The binder covered a mostly helical patch on a DUF86 domain-containing protein from the Parcubacteria group. The surface mixed polar and charged side chains with an exposed tyrosine and a proline, and the binder lay across it mainly with its first helix.

Target sequence: MKQNLFMKDDRVYLEHILEAIEKIEKYIKHADDFEDFLKKDMVADAVIRELEIIGEASNNISKKFQDENPDIPWRQIIGIRNTLIHEYFGVNKNVVWETCQYDLKPLKKIVKSLLE

Starting binder sequence: SLTPQELNLLQAKGNAIVRYINWLVRELEKVAAKGEKSEADREEIEELIEEIEELIEKLEEVAEKLGDSDEELREEIERKLKEFKEAVEEVKAQ

The patch ran from the target's N94 and V95, past E98, Y102 and D103, to P106, with Q76 alongside. All structures here were computed, and every effect on binding was a prediction drawn from a modelled interface, never a measurement. Each mutant was compared with the parent sequence, meaning the best design up to that point, and all substitutions were in the binder.

## Mutant 1: I17L

I17L was predicted to strengthen binding. Isoleucine and leucine each rested against the target's Y102, while elsewhere the binder's W23 lost touch with target I110, and its L55 with Y102. These contacts did not explain the gain, though leucine generally suits a helix better than the beta-branched isoleucine. This mutant became the parent sequence.

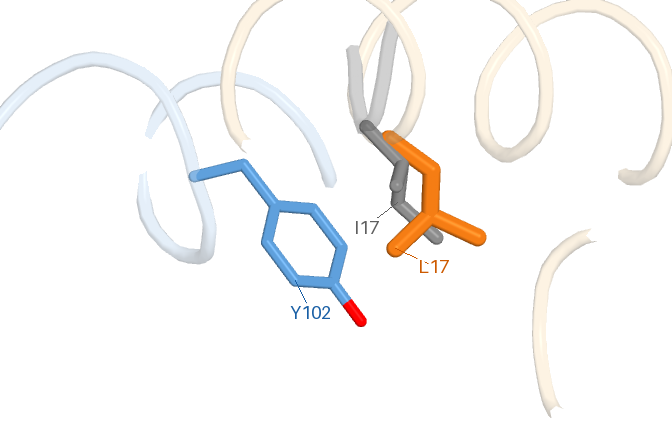
I17L beside target Y102, with the old side chain in gray, the new one in orange and the target's residues in blue. Throughout, dashed lines are the polar contacts of just the one model drawn; the text follows the consensus of the predictions, so the two can differ.

## Mutant 2: E27D

With E27D, computed binding went down sharply. E27, on the first helix, had formed a salt bridge with the target's K109, and the mutant could not be placed reliably on the target. Aspartate keeps the charge but is one carbon shorter, so reach may have mattered.

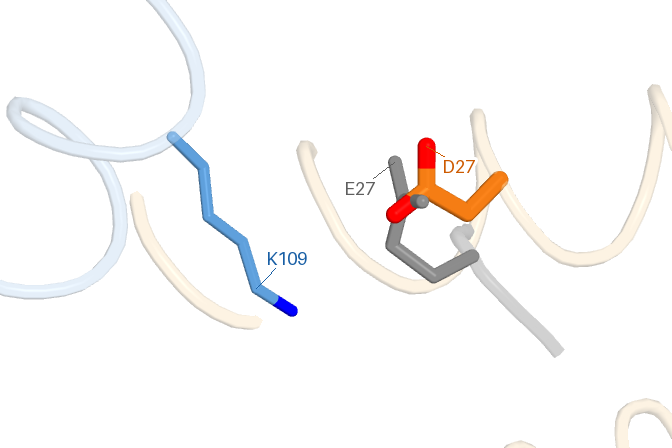
E27D and the target's K109.

## Mutant 3: R26I

R26I underperformed in silico. The arginine, also on the first helix, had lain against target D71 and formed a salt bridge with it, whereas isoleucine met target P73. The binder's R19 and N22 gained hydrogen bonds to target Q76, and R19 sat closer against D103, but this evidently did not compensate.

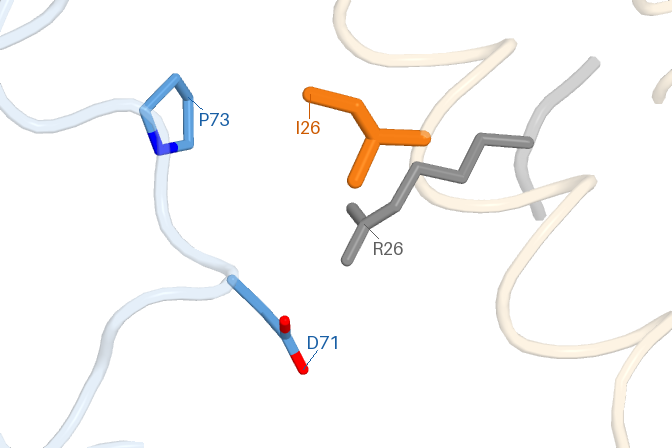
R26I with target residues D71 and P73.

## Mutant 4: R26K

R26K left computed binding about the same, and the parent sequence was retained. Lysine made no lasting contact with the target, so the salt bridge to D71 appeared dispensable. Set beside the isoleucine result, this suggested that a flexible, charged side chain suited the position even without a partner.

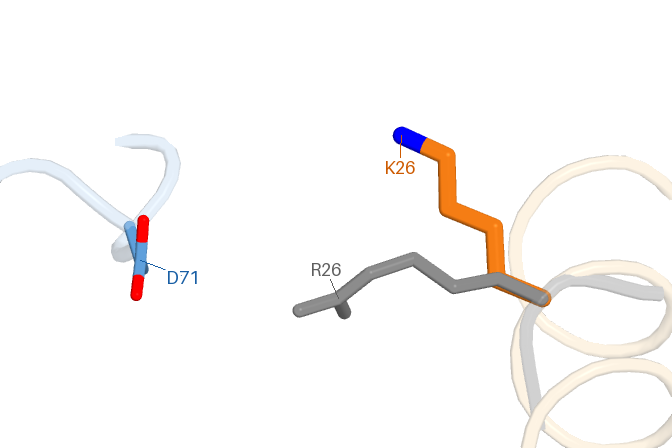
R26K and the target's D71.

## Mutant 5: R19Y

R19Y was predicted to weaken binding greatly. From the middle of the first helix, R19 had leaned on the target's Q76 and formed a salt bridge with D103. Tyrosine offers a rigid ring and no positive charge, which may be why no dependable binding arrangement emerged.

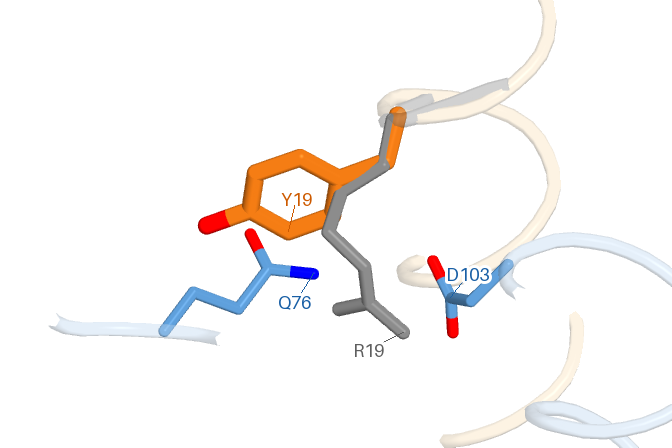
R19Y laid onto the earlier design's pose, with target Q76 and D103.

## Mutant 6: L17M/Y20W

The double mutant L17M/Y20W underperformed by a wide margin in silico. L17 had touched the target's Y102, and Y20 had nestled against Y102 and P106, but the mutant's placement was uncertain. A larger ring or a more flexible neighbour could have spoiled that fit, and the effects could not be separated.

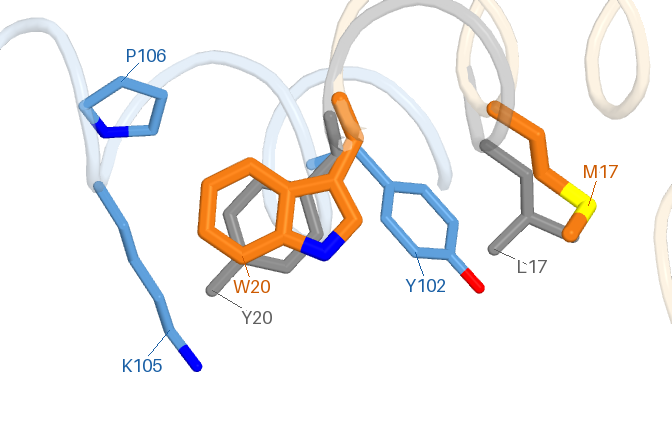
L17M/Y20W with target residues Y102, K105 and P106.

## Mutant 7: W23M

Computed binding fell steeply with W23M. The tryptophan had covered the target's P106 and K109, and with methionine there was no convincing complex. Flat aromatic rings sit well against proline and the carbon chain of lysine, and a slender methionine probably could not supply that surface.

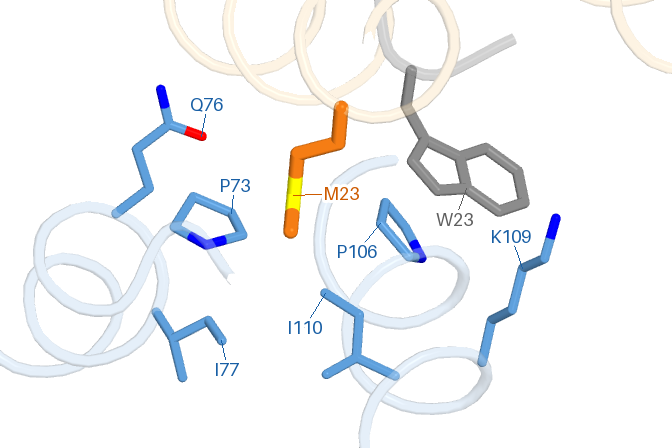
W23M among target residues P73, Q76, I77, P106, K109 and I110.

## Mutant 8: L9V/R19Q

L9V/R19Q was predicted to bind much more weakly. Near the start of the first helix, L9 had contacted the target's F34 and N94, while R19 had paired with D103. The mutant had no well-defined position on the target. Losing the arginine's charge was a plausible cause, but valine's share remained unknown.

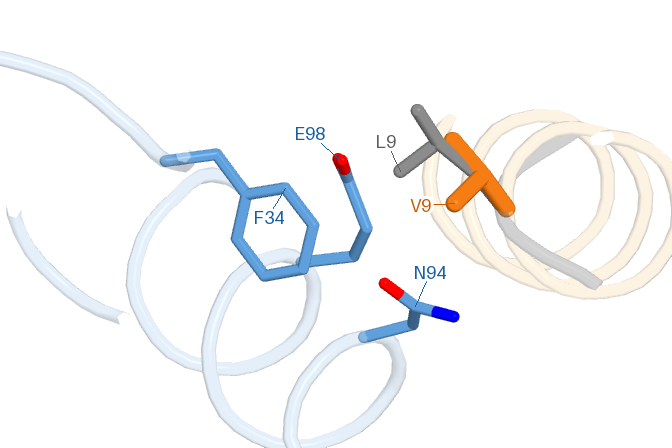
The L9V substitution laid onto the earlier design's pose, with target F34, N94 and E98.

## Mutant 9: E51R

E51R sent computed binding far down, and the docking became unreliable. E51, on the second helix, had formed a salt bridge with target K105 in the starting design but had no consistent contact in the parent sequence. Direct contacts therefore did not account for the drop, although a positive charge near K105 might have been repelled.

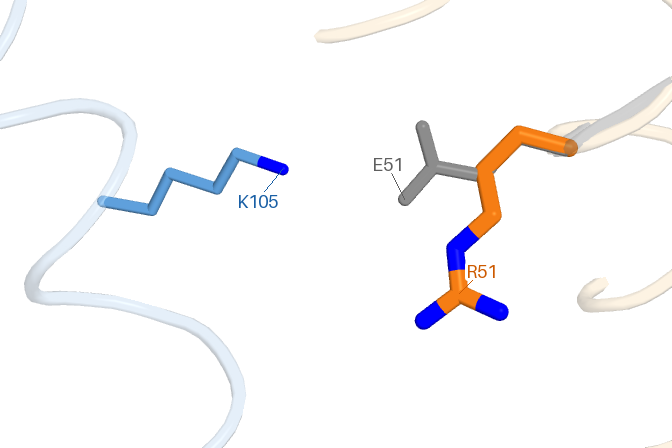
E51R laid onto the earlier design's pose, with target K105.

## Mutant 10: W23Y

In silico, W23Y underperformed the parent sequence. Tyrosine kept the contact with the target's P106 but lost the one with K109. The penalty was milder than with methionine, suggesting that an aromatic ring did part of the job and tryptophan's broader one did more.

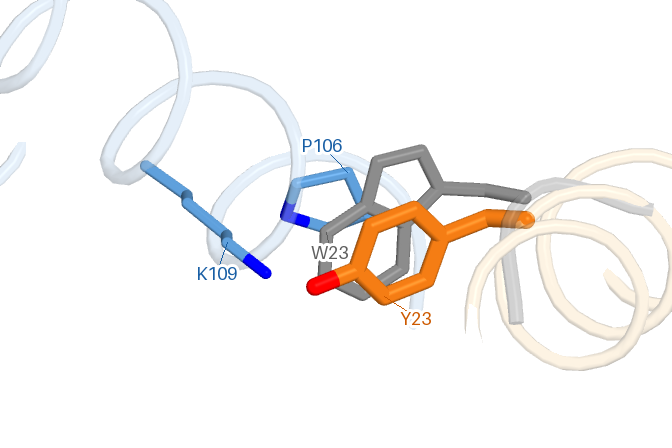
W23Y with target residues P106 and K109.

## Mutant 11: R19V/E44S

A large drop in computed binding followed R19V/E44S, and no trustworthy complex was found. Valine could not replace the salt bridge between R19 and target D103, whereas E44, on the second helix, had only grazed target K109. That made position 19 the likelier cause, though the pairing left it unproven.

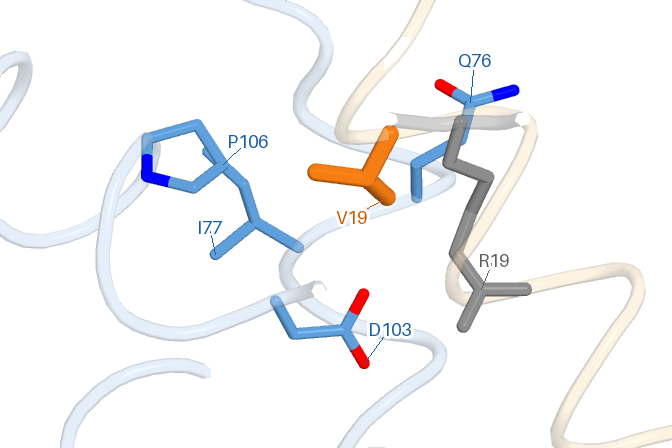
The R19V substitution with target residues Q76, I77, D103 and P106.

## Mutant 12: E51N

E51N was predicted to weaken binding substantially, leaving the binder's placement in doubt. Again, there was no stable contact at this position to lose. Since neutral asparagine also fared badly, repulsion could not be the whole story, and the glutamate may have contributed longer-range attraction or helix stability.

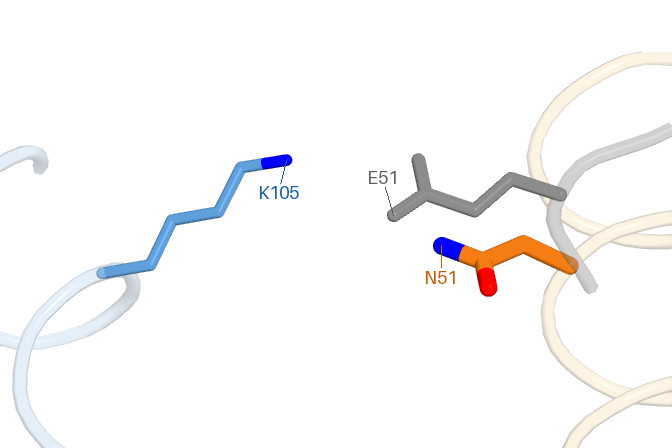
E51N and the target's K105.

## Mutant 13: R19A

R19A markedly underperformed in silico. Alanine is too short to reach the target's Q76 or D103, and the mutant found no reliable seat. Because alanine suits helices and adds no bulk, this pointed to the loss of the arginine's own interactions as the problem.

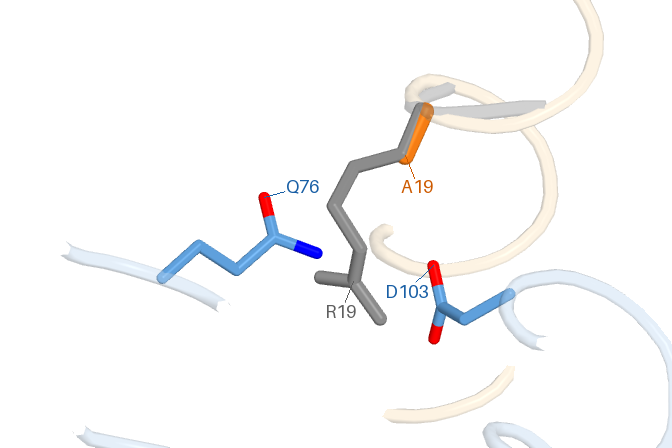
R19A laid onto the earlier design's pose, with target Q76 and D103.

## Mutant 14: R26L

Computed binding went down with R26L. Like isoleucine, leucine exchanged the salt bridge with target D71 for a contact with P73, and the binder's N8 also lost its hydrogen bond to target N94. As lysine had been tolerated without the bridge, the cost seemed to come from putting a hydrophobic side chain here.

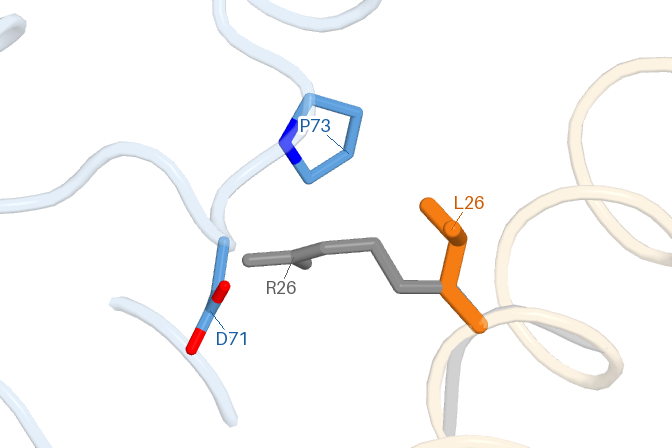
R26L with target D71 and P73, with the old binder laid onto the new pose.

## Mutant 15: R19L/E51T

R19L/E51T was predicted to be a far weaker binder, and its position on the target was unresolved. It removed the arginine that paired with target D103 along with the glutamate on the second helix. Single substitutions at each position had already been costly, so either could have been responsible.

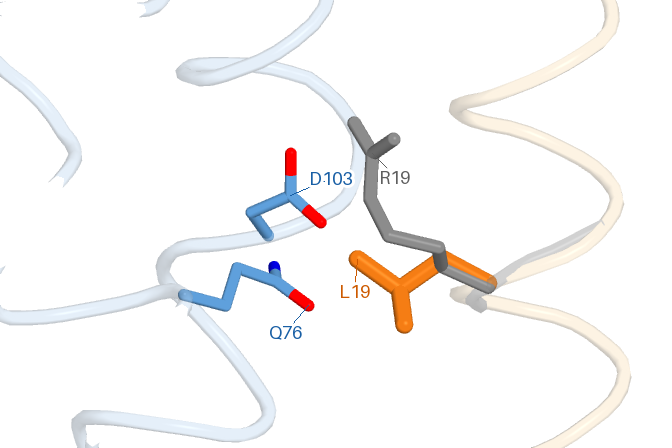
The R19L substitution laid onto the earlier design's pose, with target Q76 and D103.

## Mutant 16: N8K

N8K lowered computed binding. Near the start of the first helix, N8 had hydrogen bonded to the target's N92, in a loop, and to N94. Lysine only brushed N94. A short amide that can both donate and accept hydrogen bonds seemed a better match for these asparagines.

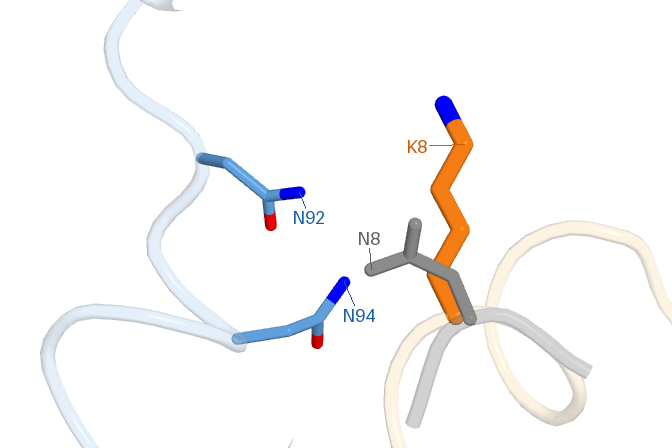
N8K with target residues N92 and N94.

## Mutant 17: A16K/E44Y

A16K/E44Y fell far short of the parent sequence in silico and gave no credible binding arrangement. A16 had sat against the target's E98 and Y102, where a long lysine may have found no room despite the nearby negative charge. E44 had scarcely met target K109, but a contribution from the tyrosine could not be excluded.

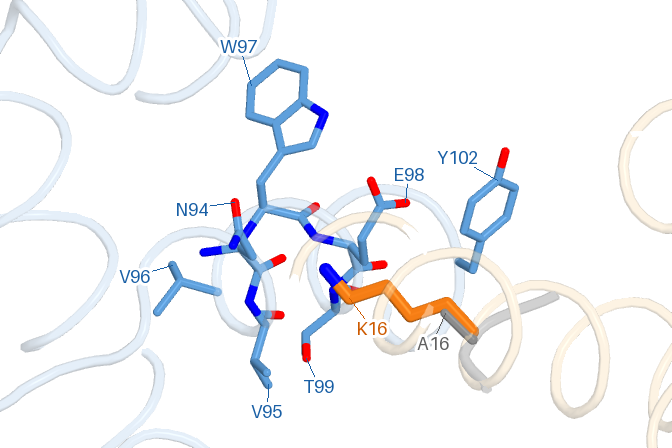
The A16K substitution laid onto the earlier design's pose, with target residues including V95, E98, T99 and Y102.

## Mutant 18: Q5E/L9A

Q5E/L9A was predicted to strengthen binding greatly. Position 5 only skimmed the target's N94 before and after. L9 had pressed against target F34 and N94, while alanine just grazed N94, and the binder's N8 lost its hydrogen bond to that residue.

The contacts did not explain the gain. A smaller side chain may have let the helix settle, or the added negative charge may have helped, but neither substitution was tested alone. Both were carried forward in the new parent sequence.

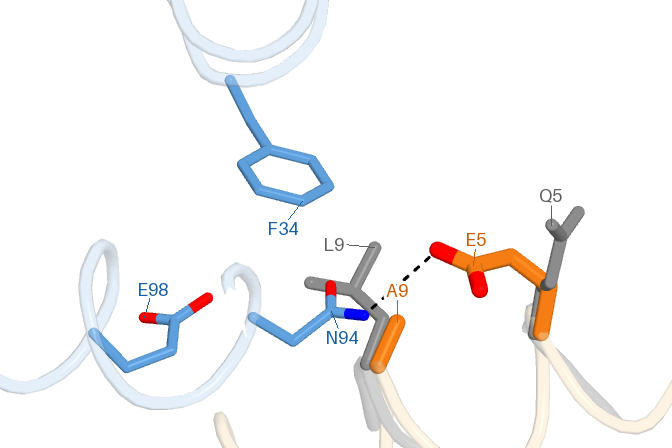
Q5E/L9A with target residues F34, N94 and E98.

## Mutant 19: N8D

With N8D, computed binding went down. Asparagine had hydrogen bonded to the target's N92 and rested against N94, while aspartate hydrogen bonded to both, so the contacts gave no clear reason for the loss. Together with the lysine result, it suggested that this spot preferred a neutral side chain.

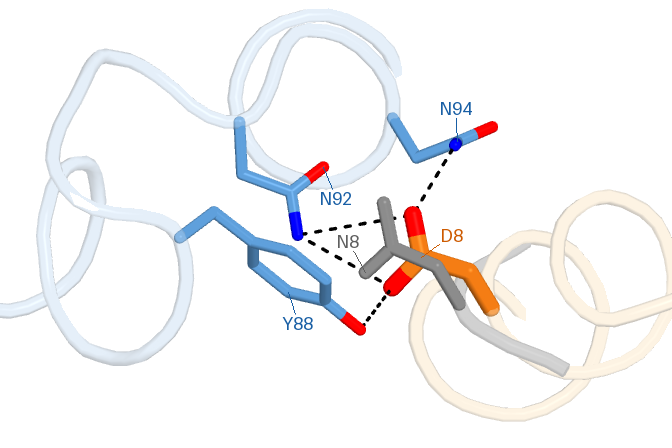
N8D with target residues Y88, N92 and N94.

## What the target wants from a binder

The best design overall was mutant 18, which carried Q5E, L9A and I17L. It far outperformed the starting design in silico, and its interface was predicted with confidence.

Final binder sequence: SLTPEELNALQAKGNALVRYINWLVRELEKVAAKGEKSEADREEIEELIEEIEELIEKLEEVAEKLGDSDEELREEIERKLKEFKEAVEEVKAQ

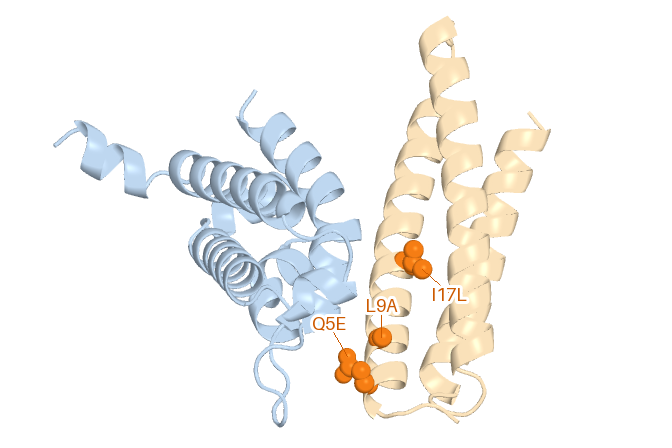
The whole final complex, with the target in pale blue, the binder in pale orange and the side chains that differ from the start as orange spheres.

The predictions favored a single helix carrying the interface. At its centre, the binder's A16, L17 and Y20 gathered around target Y102, while Y20 and W23 covered P106. Leucine was preferred to isoleucine at 17, and tryptophan to tyrosine or methionine at 23. Keeping 16 small and 20 as tyrosine looked prudent, though that evidence came from double mutants.

Long charged side chains flanked this core. The predictions favored arginine at 19 for target D103 and Q76, and glutamate at 27 for K109. The binder's K13 also paired with target E98, and A12 lay against N94 and V95, but neither was varied. At the start of the helix, the preference was for a neutral asparagine at 8 facing target N92 and N94, with E5 and A9 taken together.

The changes to avoid, by these predictions, were replacing R19, shrinking W23, shortening E27, charging position 8 and putting a branched hydrophobic residue at 26, where arginine or lysine served equally well. Every mutant that replaced E51 also lost much of its computed binding, so even a residue with no steady hold on the target appeared worth keeping.